# Reading mutations in a minibinder against a bacterial acetyltransferase

A proline, its side chain bent back onto its own backbone, sits among the strands and acidic residues on one face of a bacterial GNAT family N-acetyltransferase. This enzyme is the target, and the binder is a 64-residue minibinder with two helices joined by a loop.

Target sequence: MTTEAPVFLLAPPQRDEADYLTRLCLRSKQHWGYDEKFMATCRDELTITSADFDRSRLMTARINGKIAGVVQLTINRQEENGKLSKLFVHPDYLHQGIGSALYQWAVTSARTQCVSALLVDADPNAEAFYIRQGAIRIGETPSESLPGRVLPLLLISLH

Starting binder sequence: MSDEGLRRANRIFRSMLKYLQENRPKLSDEQLRRQYSQFFKAYLELLARFMDDDDDDGDDDDER

All structures and outcomes here are inferred from computer predictions rather than measured. Each variant mutates the binder and is compared with the parent, the best design so far.

## Lys18 to Arg

The starting design has no reliable placement on the target, so Lys18, in helix 1, has no assignable contacts. Is Lys18 to Arg a mutation I'd regret ordering?

Prediction: Not really; computed binding is about the same. Exchanging one positive side chain for another leaves the placement unresolved, and the parent stays.

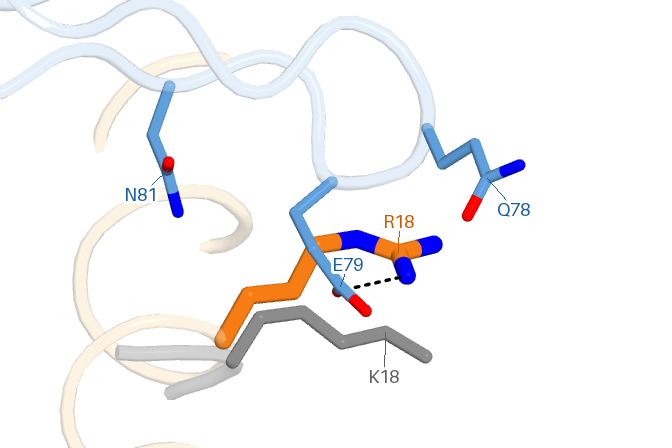
Lys18 to Arg, with the old side chain in gray, the new one in orange, and target Gln78, Glu79 and Asn81 in blue. These views use one predicted model apiece and draw its polar contacts as dashes; the text goes by what most predictions agree on, which may be fewer bonds.

## Leu46 to Val

Leu46, in helix 2, likewise has no defined partners. Is the Val46 variant predicted to bind more strongly?

Prediction: No, it is expected to bind more weakly and is dropped. Neither design docks convincingly, so contacts cannot explain the loss.

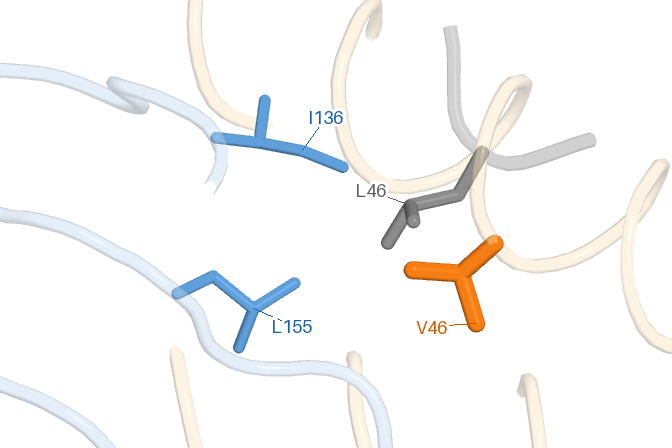
Leu46 to Val, with target Ile136 and Leu155.

## Glu22 to Arg

Glu22 lies in helix 1, its contacts also uncertain. What is the binding outcome of reversing its charge with Arg?

Prediction: An improvement in modelled binding, and this variant becomes the parent. The binder now takes a definite position, with Arg22 lying against target Glu79 in a salt bridge. A positive side chain probably suits this acidic patch better than a negative one.

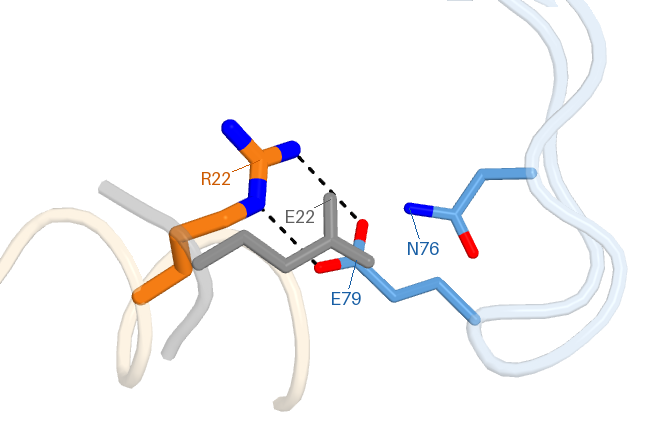
Glu22 to Arg, with target Asn76 and Glu79.

## Ser15 to Tyr and Phe39 to Leu

Ser15, in helix 1, hydrogen-bonds to target Asn81 and the backbone of target Glu79. Phe39, in helix 2, rests on target Ile138 and Leu153. Would I regret ordering Tyr15 with Leu39?

Prediction: Probably; computed binding gets worse, and the pair is discarded. The binder loses its defined placement. Tyrosine may crowd a polar spot, or leucine may cover less hydrophobic surface, but the effects cannot be separated.

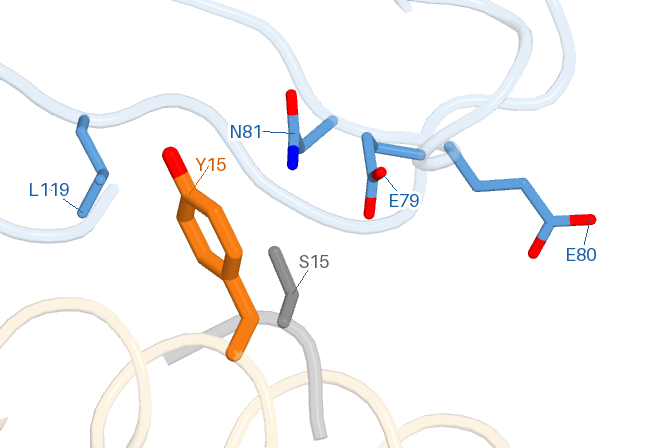
Ser15 to Tyr, with target Glu79, Glu80, Asn81 and Leu119.

## Gly5 to Asp and Gln35 to Leu

Gly5, in helix 1, makes no lasting contact, while Gln35, in helix 2, hydrogen-bonds to the backbone of target Glu140. Is a variant with Asp5 and Leu35 predicted to bind more strongly?

Prediction: No, modelled binding is far weaker, with no dependable docking, so the parent stays. Leucine's side chain cannot hydrogen-bond, and aspartate adds negative charge to a binder facing an acidic site. Either could contribute.

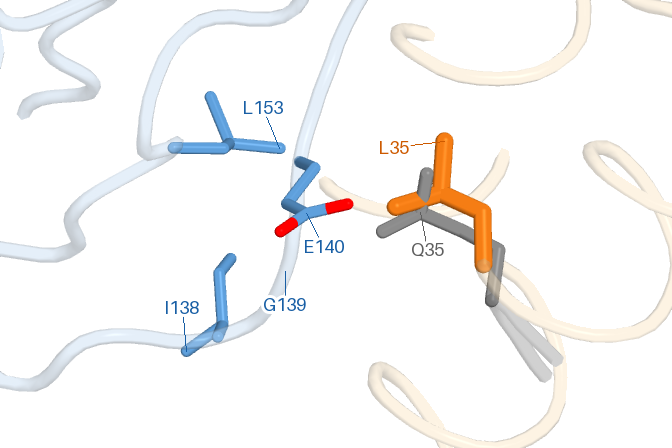
Gln35 to Leu, with target Ile138, Gly139, Glu140 and Leu153.

## Leu27 to Tyr

Leu27, in the binder's loop, leans on target Pro142. What is the binding outcome of Leu27 to Tyr?

Prediction: A large computed improvement, making this the parent. Tyr27 lies against target Thr141 and Pro142 and hydrogen-bonds to the backbone of target Glu140. Binder Tyr19 also gains a hydrogen bond to target Asp121, and binder Lys26 meets target Pro142 and Glu144. An aromatic ring suits proline, and adding a polar anchor probably settles this end of the binder.

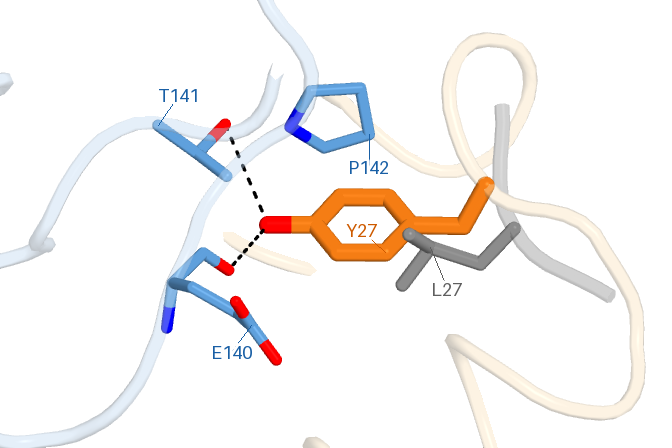
Leu27 to Tyr, with target Glu140, Thr141 and Pro142.

## Ile12 to Val

Ile12, in helix 1, contacts target Ser116, Leu155 and Ser157. Is trimming it to Val something I'd regret?

Prediction: Not really; expected binding hardly moves, and the parent keeps Ile12. Valine misses target Ser157, and binder Ser15 loses its bond to target Asn81. The remaining packing on target Ser116 and Leu155 seems sufficient.

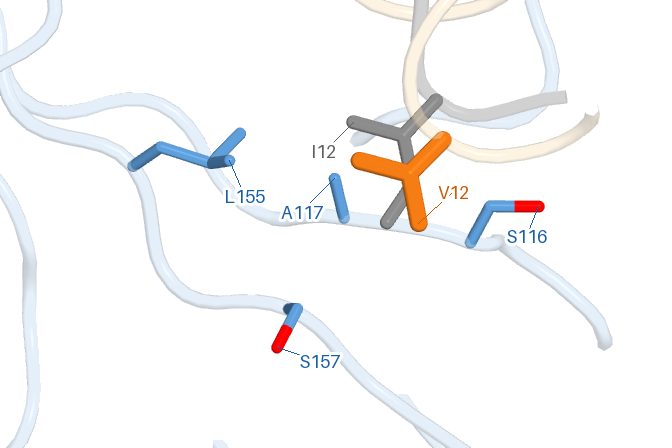
Ile12 to Val, with target Ser116, Ala117, Leu155 and Ser157.

## Gln31 to Thr

Gln31, in helix 2, only grazes target Pro142 and Val150. Is the Thr31 variant predicted to bind more strongly?

Prediction: No, it is modelled to bind more weakly and is set aside. Thr31 has no persistent contact. Binder Arg34 gains a salt bridge to target Glu140, but binder Tyr19 loses its bond to target Asp121 and binder Lys26 leaves target Glu144. Branched near the backbone, threonine suits helices poorly and may disturb these neighbors.

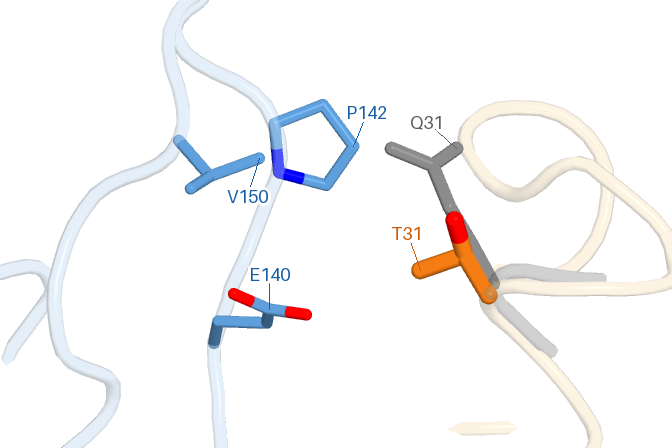
Gln31 to Thr, with target Glu140, Pro142 and Val150.

## Lys18 to Arg and Leu46 to Val

Lys18 now touches target Glu79 and hydrogen-bonds to the backbone of target Gln78. Leu46 sits against target Ile136 and Leu155. What is the binding outcome of combining Arg18 and Val46?

Prediction: A large reduction in computed binding, so the parent stands. Arg18 keeps lysine's contacts and adds a salt bridge to target Glu80, but Val46 scarcely reaches its partners, and binder Ser15 loses its bond to target Asn81. These losses may outweigh the added charge pair.

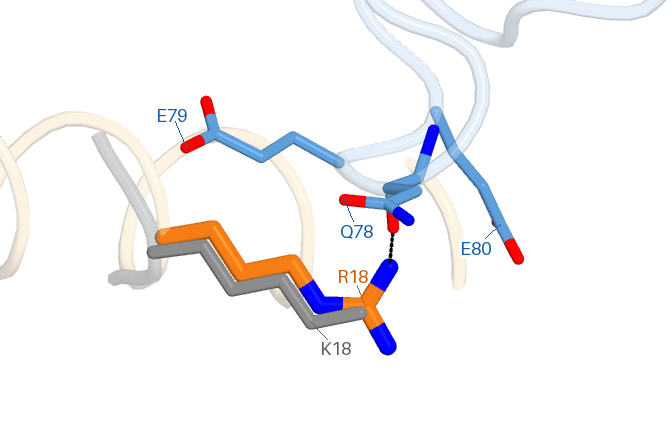
Lys18 to Arg, with target Gln78, Glu79 and Glu80.

## Tyr19 to Lys and Arg22 to His

Tyr19, in helix 1, covers target Leu119 and Leu153 and hydrogen-bonds to target Asp121. Arg22 pairs with target Glu79. Would I regret ordering Lys19 with His22?

Prediction: Probably; modelled binding gets much worse, and neither is kept. Lys19 touches both leucines and target Glu79 but lacks the hydrogen bond, while His22 touches that glutamate without a salt bridge. The binder shifts, rearranging the contacts of its Lys18 and Lys26. Losing both polar links is a plausible cause.

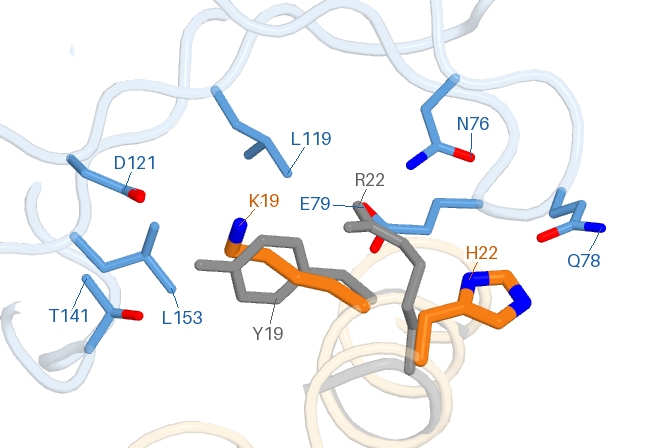
Tyr19 to Lys and Arg22 to His, with target residues including Glu79, Leu119, Asp121 and Leu153.

## Arg11 to Val and Tyr19 to Asp

Arg11, in helix 1, hydrogen-bonds to target Ser116, and Tyr19 spans target Leu119, Asp121 and Leu153. Is a variant with Val11 and Asp19 predicted to bind more strongly?

Prediction: No, its expected binding is weaker, and the parent stays. Val11 merely brushes target Glu80 and Ser116. Asp19 still meets target Leu119 but brings negative charge near target Glu79. Repulsion and lost hydrogen bonds could both matter.

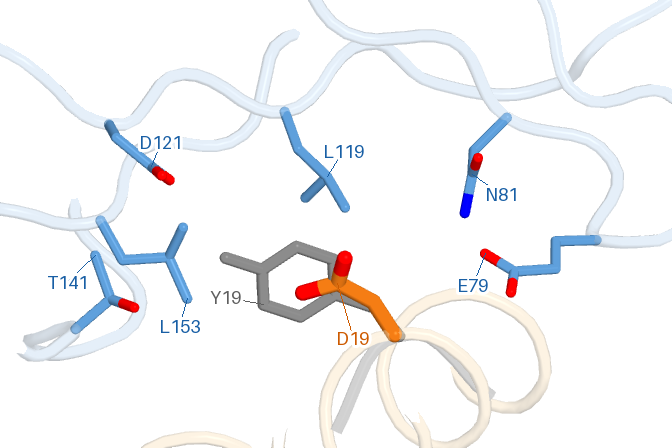
Tyr19 to Asp, with target residues including Glu79, Leu119 and Asp121.

## Arg34 to Lys and Phe50 to Trp

In helix 2, Arg34 has no consistent partner and Phe50 just reaches target Ser157. What is the binding outcome of Lys34 with Trp50?

Prediction: A reduction in modelled binding, so both are dropped. Lys34 skims target Glu140, and Trp50 skims target Ser157. Such marginal contacts do not explain the loss.

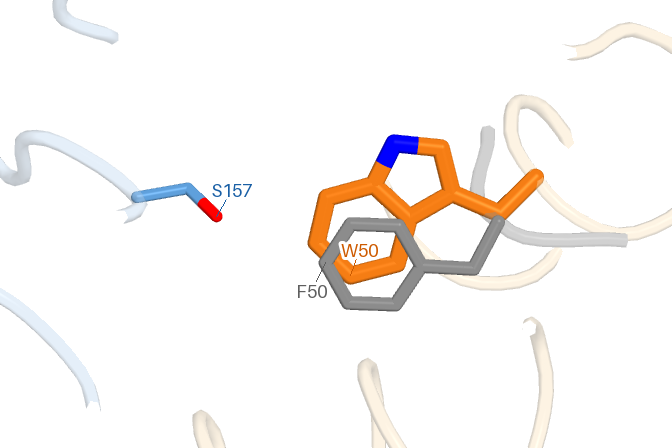
Phe50 to Trp, with target Ser157.

## Leu46 to Val in the Arg22, Tyr27 parent

Here Leu46 rests against target Ile136 and Leu155. Is Val46 by itself something I'd regret ordering?

Prediction: Probably; computed binding gets worse, and Leu46 stays. Valine makes only glancing contact with both residues, suggesting that this hydrophobic patch needs leucine's longer reach.

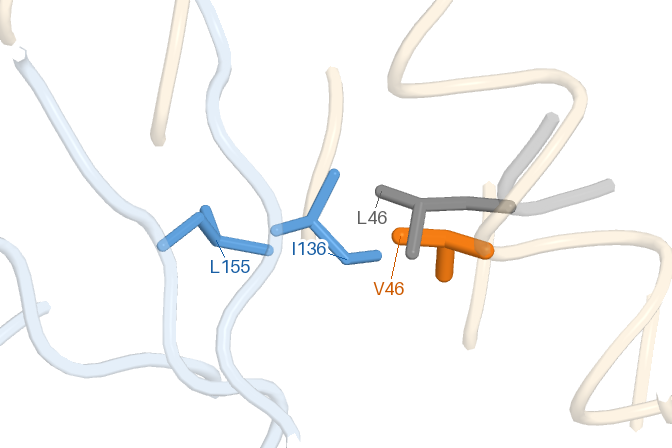
Leu46 to Val, with target Ile136 and Leu155.

## Tyr27 to Thr and Phe50 to Asn

Tyr27 engages target Glu140, Thr141 and Pro142, while Phe50 grazes target Ser157. Is a variant with Thr27 and Asn50 predicted to bind more strongly?

Prediction: No, it is expected to bind far more weakly and is discarded. No reliable placement remains. Removing tyrosine is the likelier cause, given its earlier effect, though Asn50 may contribute.

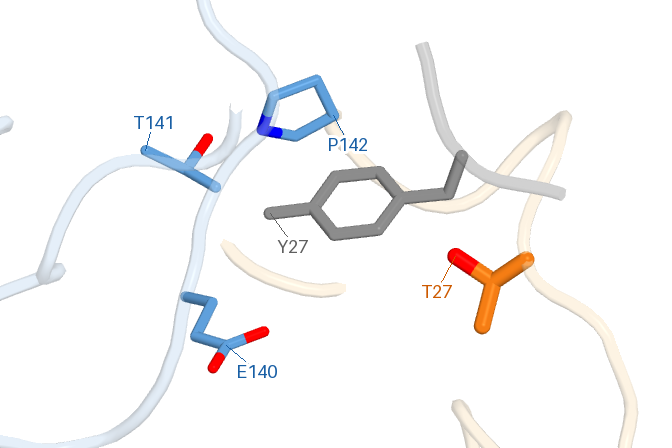
Tyr27 to Thr, with target Glu140, Thr141 and Pro142.

## Ser15 to Ile

Ser15 hydrogen-bonds to target Asn81 and the backbone of target Glu79. What is the binding outcome of replacing it with Ile?

Prediction: No meaningful shift in computed binding, so the parent is retained. Ile15 nestles against target Glu80, Asn81 and Ser116, and binder Tyr19 gains a hydrogen bond to target Thr141. Binder Ile12 and Lys18 lose their links to target Ser116 and Gln78, respectively. Gains and losses apparently balance.

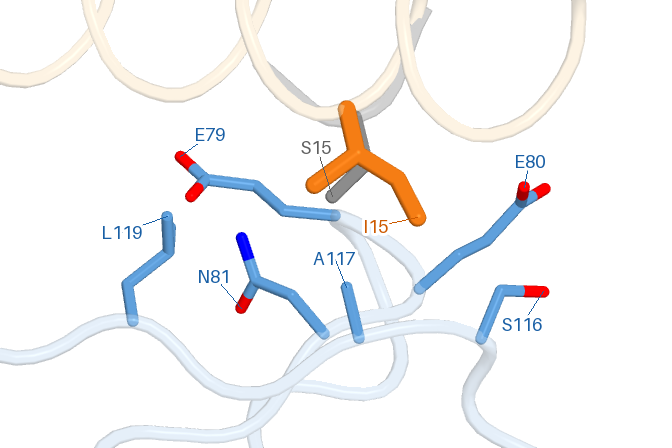
Ser15 to Ile, with target residues including Glu79, Glu80, Asn81 and Ser116.

## Tyr27 to Trp

Tyr27 combines packing against target Thr141 and Pro142 with a hydrogen bond to the backbone of target Glu140. Would I regret ordering Trp here?

Prediction: Probably; modelled binding gets much worse, and Tyr27 stays. Tryptophan keeps only the proline contact, and binder Lys26 parts from target Pro142 and Glu144. An aromatic ring alone seems insufficient: tyrosine's size and hydroxyl probably both count.

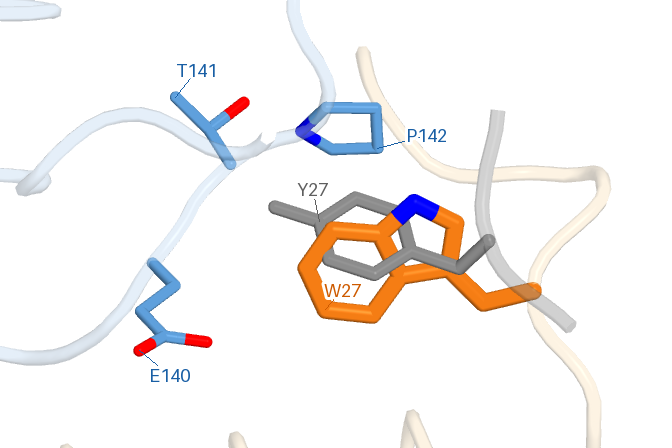
Tyr27 to Trp, with target Glu140, Thr141 and Pro142.

## Ser15 to Ala and Lys18 to Arg

Ser15 bonds to target Glu79 and Asn81, and Lys18 contacts target Gln78 and Glu79. Is a variant with Ala15 and Arg18 predicted to bind more strongly?

Prediction: Yes, it is modelled to bind more strongly and becomes the parent. Ala15 makes a backbone hydrogen bond to target Asn81, and Arg18 adds a salt bridge to target Glu80. Binder Tyr19 and Arg22 now also reach target Asn81, and binder Lys26 forms a salt bridge with target Asp121, although Tyr19 leaves target Leu153. Helix 1 may seat better against the acidic surface, but neither mutation can take sole credit.

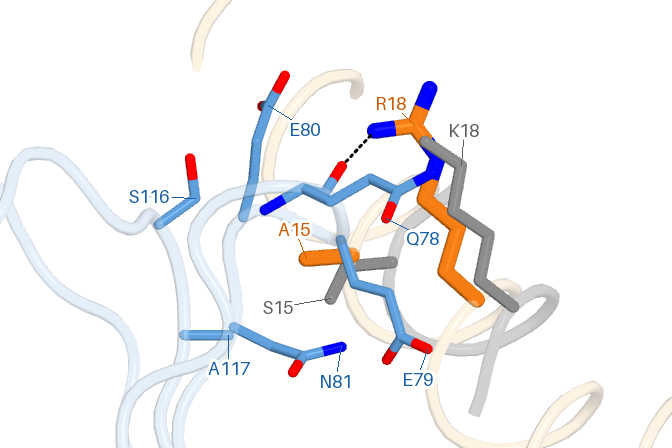
Ser15 to Ala and Lys18 to Arg, with target residues including Gln78, Glu79, Glu80 and Asn81.

## Gln38 to Gly and Leu46 to Val

Gln38, in helix 2, lies over target Gly139, and Leu46 now only brushes target Ile136 and Leu155. What is the binding outcome of Gly38 with Val46?

Prediction: A large reduction in expected binding, so the parent stands. Neither new residue holds a contact, and the binder moves. Its Tyr43 takes over the hydrophobic patch, its Ile12 leaves target Leu155 and Ser157, and its Arg18 switches backbone partners from target Gln78 to Glu79. Lost packing and a helix loosened by glycine could both contribute.

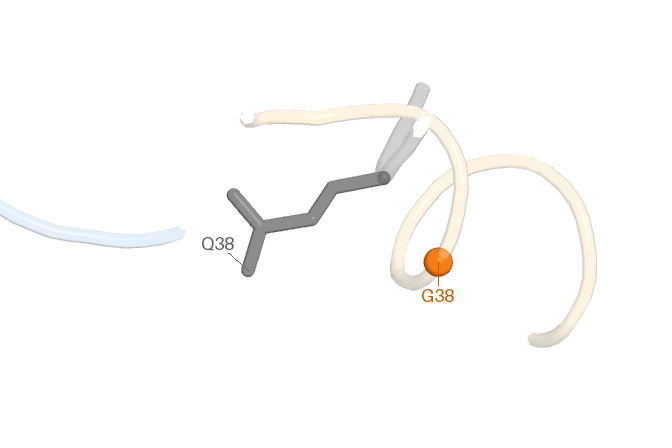
Gln38 to Gly, with the old binder overlaid on the new pose and no target residue near enough to draw.

## What this target wants from a binder

The best design overall carries Ser15 to Ala, Lys18 to Arg, Glu22 to Arg and Leu27 to Tyr. Its predicted binding is far better than the starting design's, with a confidently modelled interface.

Final binder sequence: MSDEGLRRANRIFRAMLRYLQRNRPKYSDEQLRRQYSQFFKAYLELLARFMDDDDDDGDDDDER

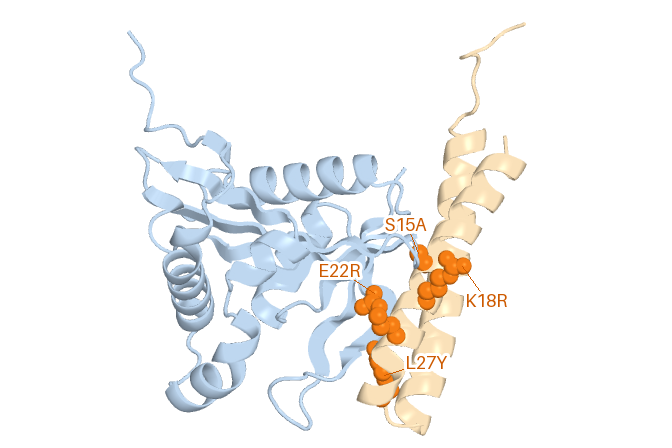
The whole final complex, with the target pale blue, the binder pale orange and the mutated side chains as orange spheres.

The predictions favor positive side chains along helix 1. Binder Arg14 and Arg18 pair with target Glu80, binder Arg22 with target Glu79, and binder Lys26 with target Asp121 and Glu144. They also favor tyrosine at binder position 27, and probably 19, where it both packs and hydrogen-bonds. Binder position 15 does well with alanine alongside Arg18 and tolerates isoleucine, while position 12 accepts isoleucine or valine.

The favored design covers the hydrophobic strand surface with binder Ile12, Met16, Phe39 and Ala42, with Leu46 at the edge. Binder Gln35 bonds to the target's backbone and binder Gln38 rests on target Gly139, though neither is tested alone.

The predictions argue against tryptophan at binder position 27, threonine at 31 and valine at 46. They also disfavor acidic residues near target Glu79 and, less certainly, glycine within helix 2.